# Shaping a nanobody against ribosomal protein uL23

Target, large ribosomal subunit protein uL23: MENRDIIKRPVITERSSEQMAQDKYTFDVDTRANKTQIKIAIEDIFNVKVDKVNVMNYKAKKKRVGRYNGYTNKRRKAIVTLKEGSIDFFN

Starting nanobody: ELQLVESGGGLVQAGGSLTVSCAASGRTIDDYMLGWSRQAPGKERELVAVISDEGYTYYADTVKGRFTISRDNAKNTLYLQMNSLKPEDTAMYYCAAMGPNEVFFDYWGQGTQVTVSG

Computed backbone of the complex, before any changes:
């Protein structure tokens, strides 16, 4: 699994943005990814050093899709704490 | 390829309101995270607002309560409603987009100038 398959997209909300001042960054990640894979992927993609990775799993959530009721996919998020460097999503 | 074009900028008095728009083409925006950033002369570019493909929004503290980001996927367009404008809101406003499997805002418009005189 390539690093870009592991790290899907940053989560940018009011809370996650406040956490960036504390070197903490939140990402949607592959549901199969472990902490070691996430650490390696983040270090490679962003050229930073990771201190720790905390992961959270989210259940499928009820959602309307067009005229059908359904469920969102399971989601896995990671909060990555950096010890060196910073991440800028906005170049 | 996704392309973004901003419009609606101009000169406005302090306390006034203005809506800027971002028309997207080349791809539909339905699964893109979208945002507005701004850059005033001599300052670094700063994030103004973000709206996710699911509709979650984020606002910078400097604009919270005054600005509203919205998207109309049917028109392939992103909006920023700016109320209670201040001289410090004067900047070039840029539309930006991040695809569903991207980690950077890689798509940018060329900007629309907003000038608030006071």
């Amino acid at each position: 699994m390539e690093n870009r398959d592991i790290i899907k997209r940053p989560v940018i909300t009011e809370r996650s943005s406040e956490q960036m001042a504390q070197d903490k960054y939140t990402f949607d990640v592959d549901t199969r990814a472990n902490k070691t894979q996430i650490k390696i992927a983040i270090e490679d993609i962003f050229n930073v050093k990771v201190d720790k990775v905390n992961v959270m799993n989210y259940k499928a959530k009820k959602k309307r899709v067009g005229r059908y009721n359904g469920y969102t996919n399971k989601r896995r998020k990671a909060i990555v704490t950096l010890k060196e460097g910073s991440i800028d999503f906005f170049n | 390829e996704l392309q973004l074009v901003e419009s609606g900028g101009g000169l406005v008095q302090a306390g006034g309101s203005l809506t800027v728009s971002c028309a997207a083409s080349g791809r539909t925006i339905d699964d893109y995270m979208l945002g507005w950033s701004r850059q005033a002369p001599g300052k670094e570019r700063e994030l103004v607002a973000v709206i996710s493909d699911e509709g979650y929004t984020y606002y910078a503290d400097t604009v919270k309560g005054r600005f509203t980001i919205s998207r109309d996927n049917a028109k392939n367009t992103l909006y920023l409603q700016m109320n209670s404008l201040k001289p410090e809101d004067t900047a070039m406003y840029y539309c930006a987009a991040m695809g569903p499997n991207e980690v950077f805002f890689d798509y940018w418009g060329q900007g629309t100038q907003v000038t608030v005189s006071g």

The target site includes a stretch running from Ile7 through Arg9 and Ile12 to Ser17, helix residues such as Arg4 and Phe46, and a tail ending in Phe89, Phe90 and Asn91. The binder's CDR1 and CDR2 loops sit along the first stretch, while CDR3 reaches across to Phe46 and the tail. Numbering is sequential along each chain, not by an antibody scheme.

Every structure and binding effect described here is computed rather than measured. Each variant makes its swaps in the baseline, the best binder so far.

## CDR3 and the target's phenylalanines

Q: Does the N101D and V103P variant improve predicted binding?

A: No, it is a regression. In CDR3, Asn101 only grazes target Arg4 and Lys8, while Val103 rests on target Arg4, Pro10 and Phe46. Proline may constrain the loop awkwardly, but the variant cannot be placed reliably, so contacts offer no explanation.

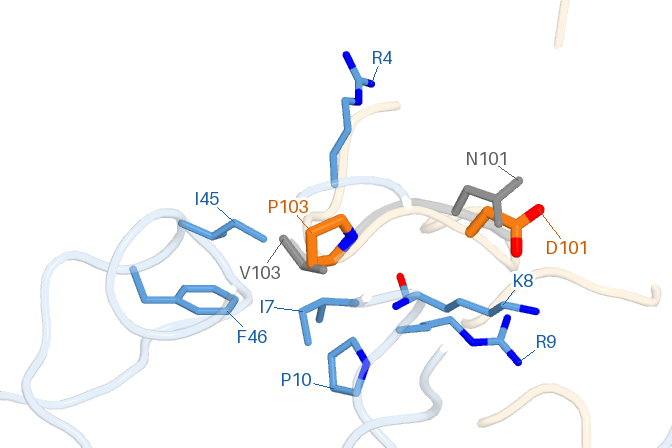
V103P and N101D near target Arg4, Pro10 and Phe46, with old side chains gray, new ones orange and target residues blue. These views use one predicted model apiece and draw its polar contacts as dashes; the text follows the consensus of the predictions, so the two can differ.

Q: How does predicted affinity change with G99Q and F104V?

A: It falls. Binder position 99 skims target Arg9 either way. Binder Phe104 spans target Phe46, Phe89 and Asn91, whereas valine reaches only Phe89, suggesting that it is too small for this surface.

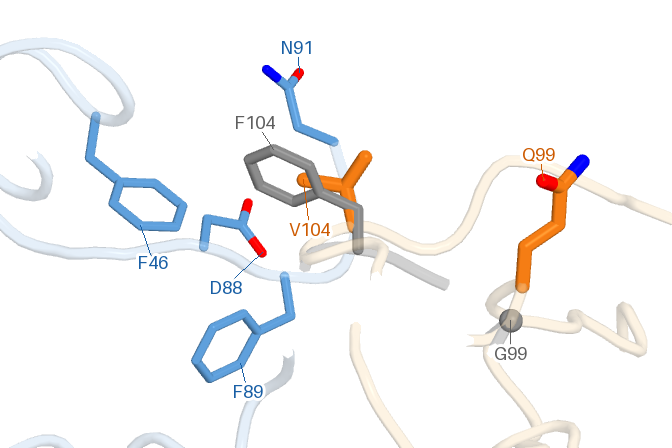
F104V and G99Q, with target Phe46, Phe89 and Asn91.

Q: Is the V103Y and F105M variant predicted to be better, worse or tied?

A: Better, and it becomes the baseline. Binder Tyr103 lies against target Ile7, Ile45 and Phe46 and hydrogen-bonds to the Ile7 backbone, a plausible fit for a ring with a polar tip. Binder Met105 keeps the backbone bond to target Phe89 and the packing on Phe90. The pair comes out ahead even though binder position 105 stops packing against Phe89 and framework Trp108 leaves Phe90.

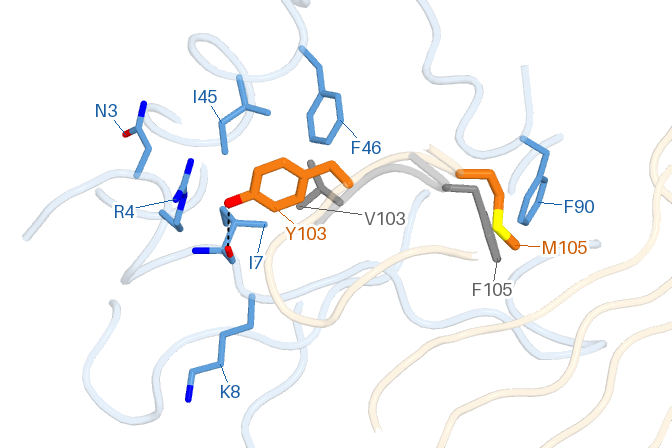
V103Y and F105M among target Ile7, Ile45, Phe46 and Phe90.

Q: With G99Y and Y103H, would you expect a stronger or weaker binder?

A: Far weaker, by prediction. Binder Gly99 and Tyr103 hydrogen-bond to target Arg9 and Ile7 respectively, and neither replacement holds a lasting contact. The binder shifts, making new contacts with target Pro10 and Phe90, while its Asp31 lets go of target Arg9 and its Phe104 leaves target Asp88 and Phe89. Added bulk at 99 and a more polar ring at 103 could both contribute.

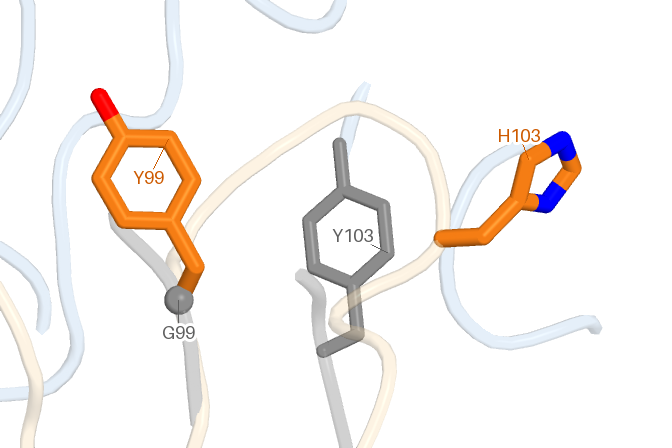
Y103H and G99Y, with the old binder laid onto the new pose.

Q: Do D53S and Y103L represent an improvement in modelled binding?

A: No, a regression. In CDR2, Ser53 cannot keep aspartate's salt bridge to target Arg9, and Glu54 loses its bridge to target Arg75. Binder Leu103 touches target Ile7, Pro10 and Phe46, but misses Ile45 and has no hydroxyl for the Ile7 backbone. Either swap could be responsible.

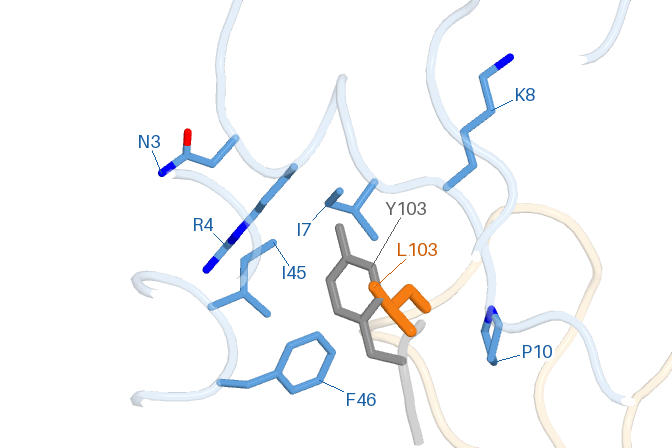
Y103L beside target Ile7, Pro10, Ile45 and Phe46.

Q: What happens to predicted affinity with Y32V and F104I?

A: It drops. In CDR1, Val32 loses tyrosine's faint touch on target Arg9, and neighbouring Asp31 loses its bond to that arginine. Binder Ile104 keeps target Phe89 but gives up Phe46 and Asp88. As with valine at 104, a branched chain seems unable to cover what the ring covers.

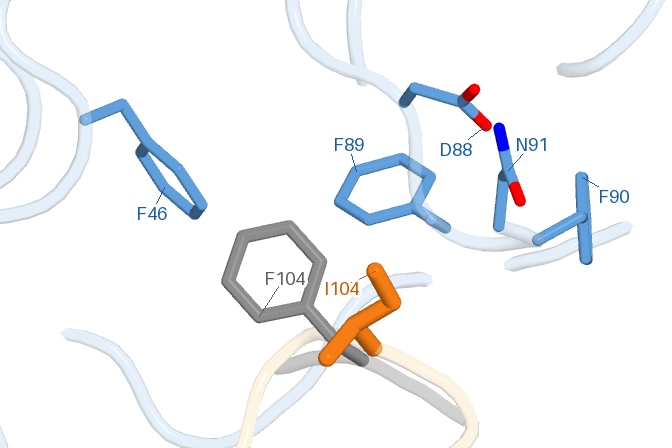
F104I beside target Phe46, Asp88 and Phe89.

## Around target Arg9 and Ile12

Q: How would you tag the prediction for E54D and P100Y: better, worse or tie?

A: Tie, so the baseline stays. In CDR3, Tyr100 settles against target Lys8 and Arg9, which proline only brushes, and Asn101 gains bonds to the target backbone at Arg4 and Ile7. In CDR2, the shorter Asp54 loses the salt bridge to target Arg75. Gains and losses may cancel.

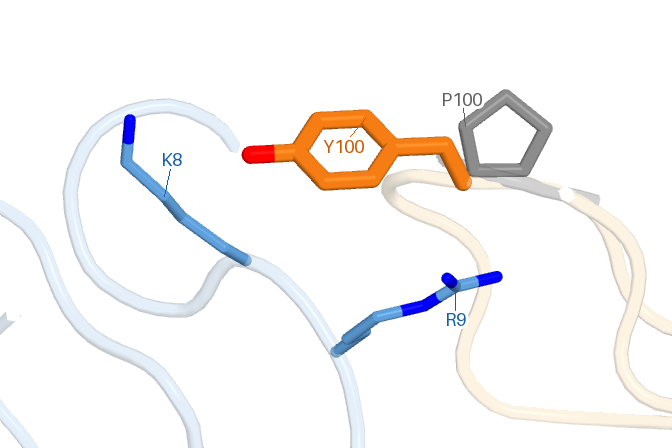
P100Y beside target Lys8 and Arg9.

Q: Would M33Y and E54Y make the modelled binder stronger or weaker?

A: Stronger in the model, and both swaps carry forward. In CDR1, Tyr33 keeps methionine's contact with target Ile12, adds packing against Arg9 and hydrogen-bonds to the Pro10 backbone. In CDR2, Tyr54 trades the bridge to target Arg75 for a bond to the Ile12 backbone. This stretch appears to suit side chains that can reach its main chain. Elsewhere, binder Ser37 and Met98 gain contacts with the target's tail, while binder Lys64 loses its bridge to target Glu14.

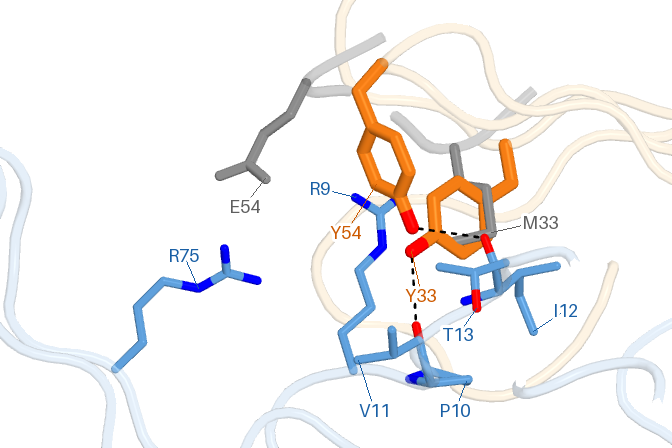
M33Y and E54Y, with target Arg9, Pro10, Ile12 and Arg75.

## The binder's aromatic contacts

Q: Is the Y103P and M105F variant a predicted improvement?

A: No, it is a step back. Binder Pro103 loses the bond to target Ile7 and makes only glancing contact nearby. Binder Phe105 adds packing against target Phe89 but loses the backbone bond to it. Since phenylalanine makes that bond in the starting design, proline may be distorting the loop.

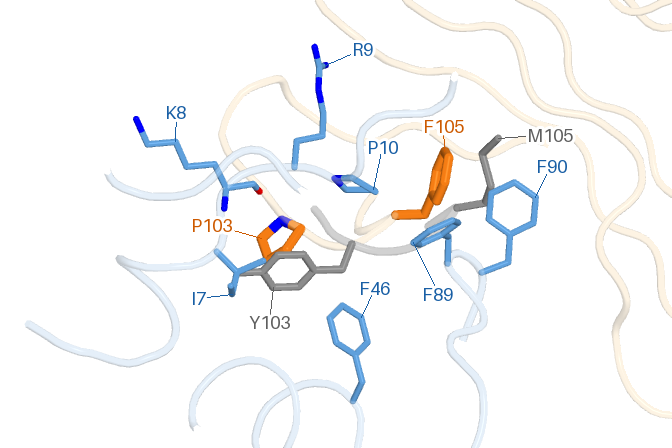
Y103P and M105F among target Ile7, Phe46, Phe89 and Phe90.

Q: How does predicted affinity respond to Y33Q and Y103E?

A: It falls sharply. Flexible polar chains replace the binder rings that sit on target Arg9 and Ile12, and on Ile7, Ile45 and Phe46. A charge probably suits the latter, oily patch poorly, but there is no dependable pose to confirm it.

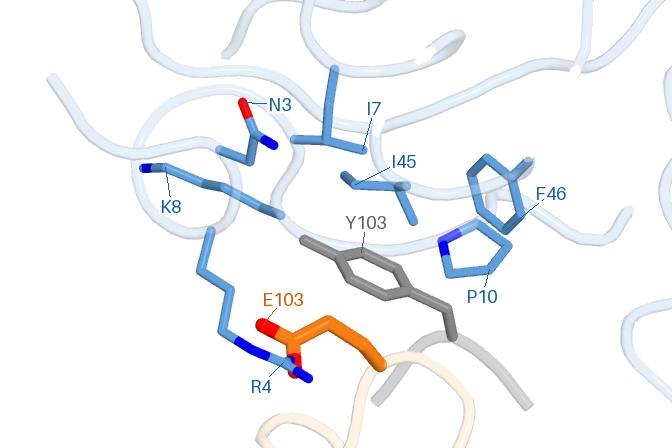
Y103E laid onto the earlier design's pose, near target Ile7, Ile45 and Phe46.

Q: Better, worse or tie: what is predicted for Y33S and F104W?

A: Much worse. Serine is probably too short to replace binder Tyr33 along target Arg9 to Ile12, and tryptophan may crowd the space by target Phe46 and Phe89. The variant's placement is uncertain, so both ideas remain guesses.

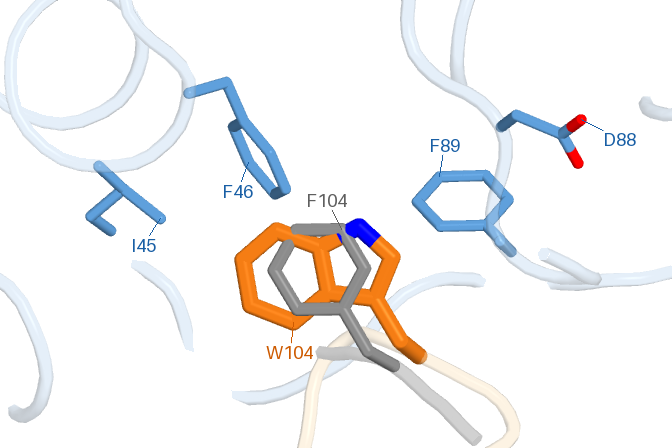
F104W near target Ile45, Phe46, Asp88 and Phe89.

Q: If Y32S and Y54V are made, is the binder expected to be stronger or weaker?

A: Weaker, as computed. Binder position 32 stays at the fringe of target Arg9, while binder Val54 cannot make tyrosine's bond to the target Ile12 backbone, a likely cost. Bonds from binder Ser37 to target Asn91 and from binder Met98 to target Arg9 also disappear.

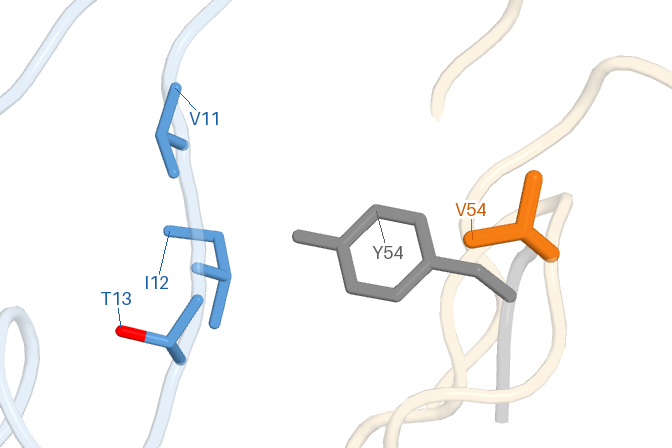
Y54V beside target Val11, Ile12 and Thr13.

Q: Does the D31Q and F104I variant improve computed binding?

A: No, it is a large regression. Binder Gln31 preserves the backbone bond to target Arg9, but binder Ile104 leaves target Phe46 and scarcely reaches Asp88 and Phe89. Binder Asn101 also loses its bond to target Arg4. The missing ring is again the likelier cause, though it is not tested alone.

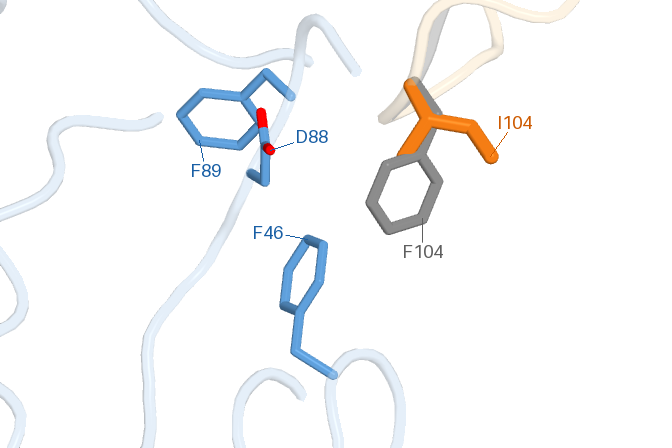
F104I with target Phe46, Asp88 and Phe89.

Q: What change in predicted affinity follows Y54W and E102G?

A: It holds steady, and the baseline is kept. Binder Trp54 gives up the bond to target Ile12 but leans on Thr13, so a large ring may compensate where valine does not. Binder position 102 remains marginal near target Pro10.

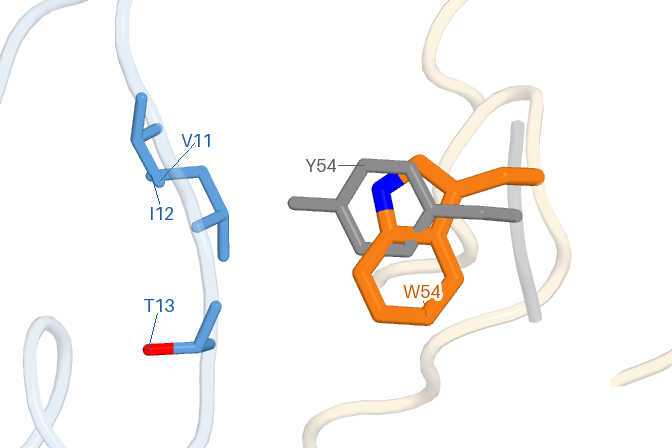
Y54W beside target Val11, Ile12 and Thr13.

Q: Which tag fits the prediction for G99A and Y103F: better, worse or tie?

A: Worse. Binder Phe103 keeps the packing on target Ile7, Ile45 and Phe46 and adds Lys8, but lacks the hydroxyl that bonds to the Ile7 backbone. Binder Met98, Asn101 and Phe104 also shed contacts. The hydroxyl probably matters, although binder Ala99, still only skimming target Arg9, could disturb a loop shape that glycine allows.

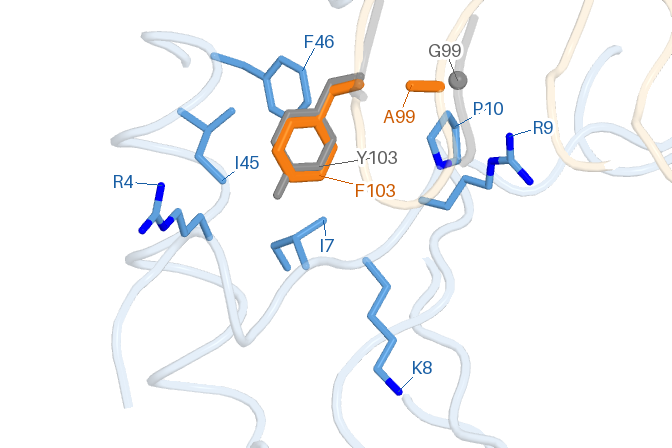
Y103F and G99A near target Ile7, Lys8, Arg9 and Phe46.

## The stretch from target Arg9 to Ser17

Q: Would you expect D53N and Y58L to give a stronger or weaker binder?

A: Stronger, by prediction, making this the new baseline. In CDR2, Asn53 gives up the salt bridge to target Arg9, Leu58 rests on target Ser17 as tyrosine does, and Tyr56 gains a hydrogen bond to that serine. The smaller leucine may let Tyr56 settle, but the contacts only partly explain the gain.

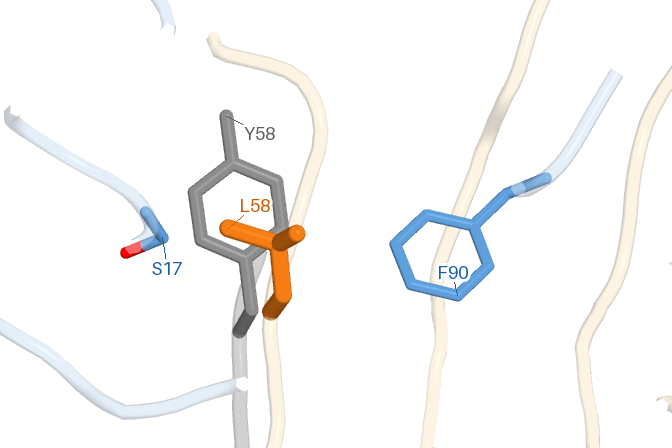
Y58L with target Ser17 and Phe90.

Q: Do Y33D and G99Q improve predicted binding?

A: No, they bring a large regression, and no trustworthy pose emerges. Aspartate might seem a good partner for target Arg9, but it probably cannot replace binder Tyr33's packing or its bond to the target Pro10 backbone. Glutamine in place of binder Gly99 may also strain CDR3.

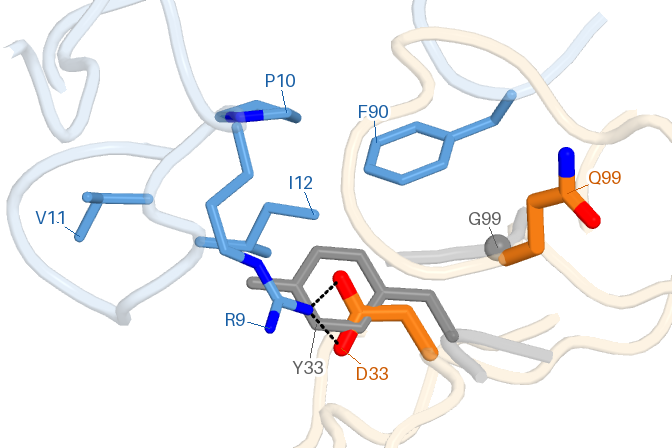
Y33D and G99Q near target Arg9, Pro10, Ile12 and Phe90.

## The whole interface

The best design carries M33Y, D53N, E54Y, Y58L, V103Y and F105M. It is predicted to bind far better than the start, with a confidently modelled interface.

Final nanobody: ELQLVESGGGLVQAGGSLTVSCAASGRTIDDYYLGWSRQAPGKERELVAVISNYGYTLYADTVKGRFTISRDNAKNTLYLQMNSLKPEDTAMYYCAAMGPNEYFMDYWGQGTQVTVSG

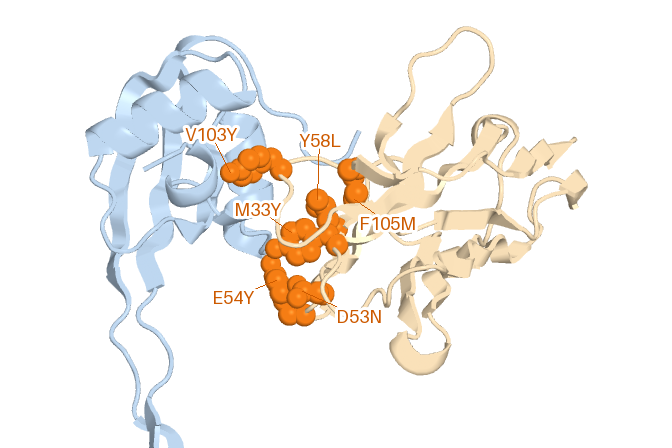
The final complex, with the target pale blue, the binder pale orange and side chains that differ from the start as orange spheres.

The predictions favor binder rings that lie against the target and reach its backbone: Tyr103 at the target's Ile7, Ile45 and Phe46 patch, and Tyr33 along target Arg9 to Ile12. Binder position 54 also seems to suit a large ring, with tyrosine and tryptophan variants faring alike. Because the swaps come in pairs, these individual preferences are inferences.

At the target's tail, the favored binder keeps Phe104 across target Phe46 and Phe89, with Met105 bonding through its backbone to Phe89. Binder Leu47, Val50, Met98 and Met105 give target Phe90 hydrophobic company, and polar framework residues Ser37 and Arg45 bond to target Asn91. Binder Tyr56 and Leu58 meet target Ser17.

The predictions argue against small or polar replacements for binder Tyr33, giving up either ring or hydroxyl at 103, and branched aliphatic chains at 104. Every variant that replaces binder Gly99 also fares worse, though always alongside another suspect swap. The starting salt bridges appear expendable: what the predictions favor on this target is close packing combined with hydrogen bonds to its backbone.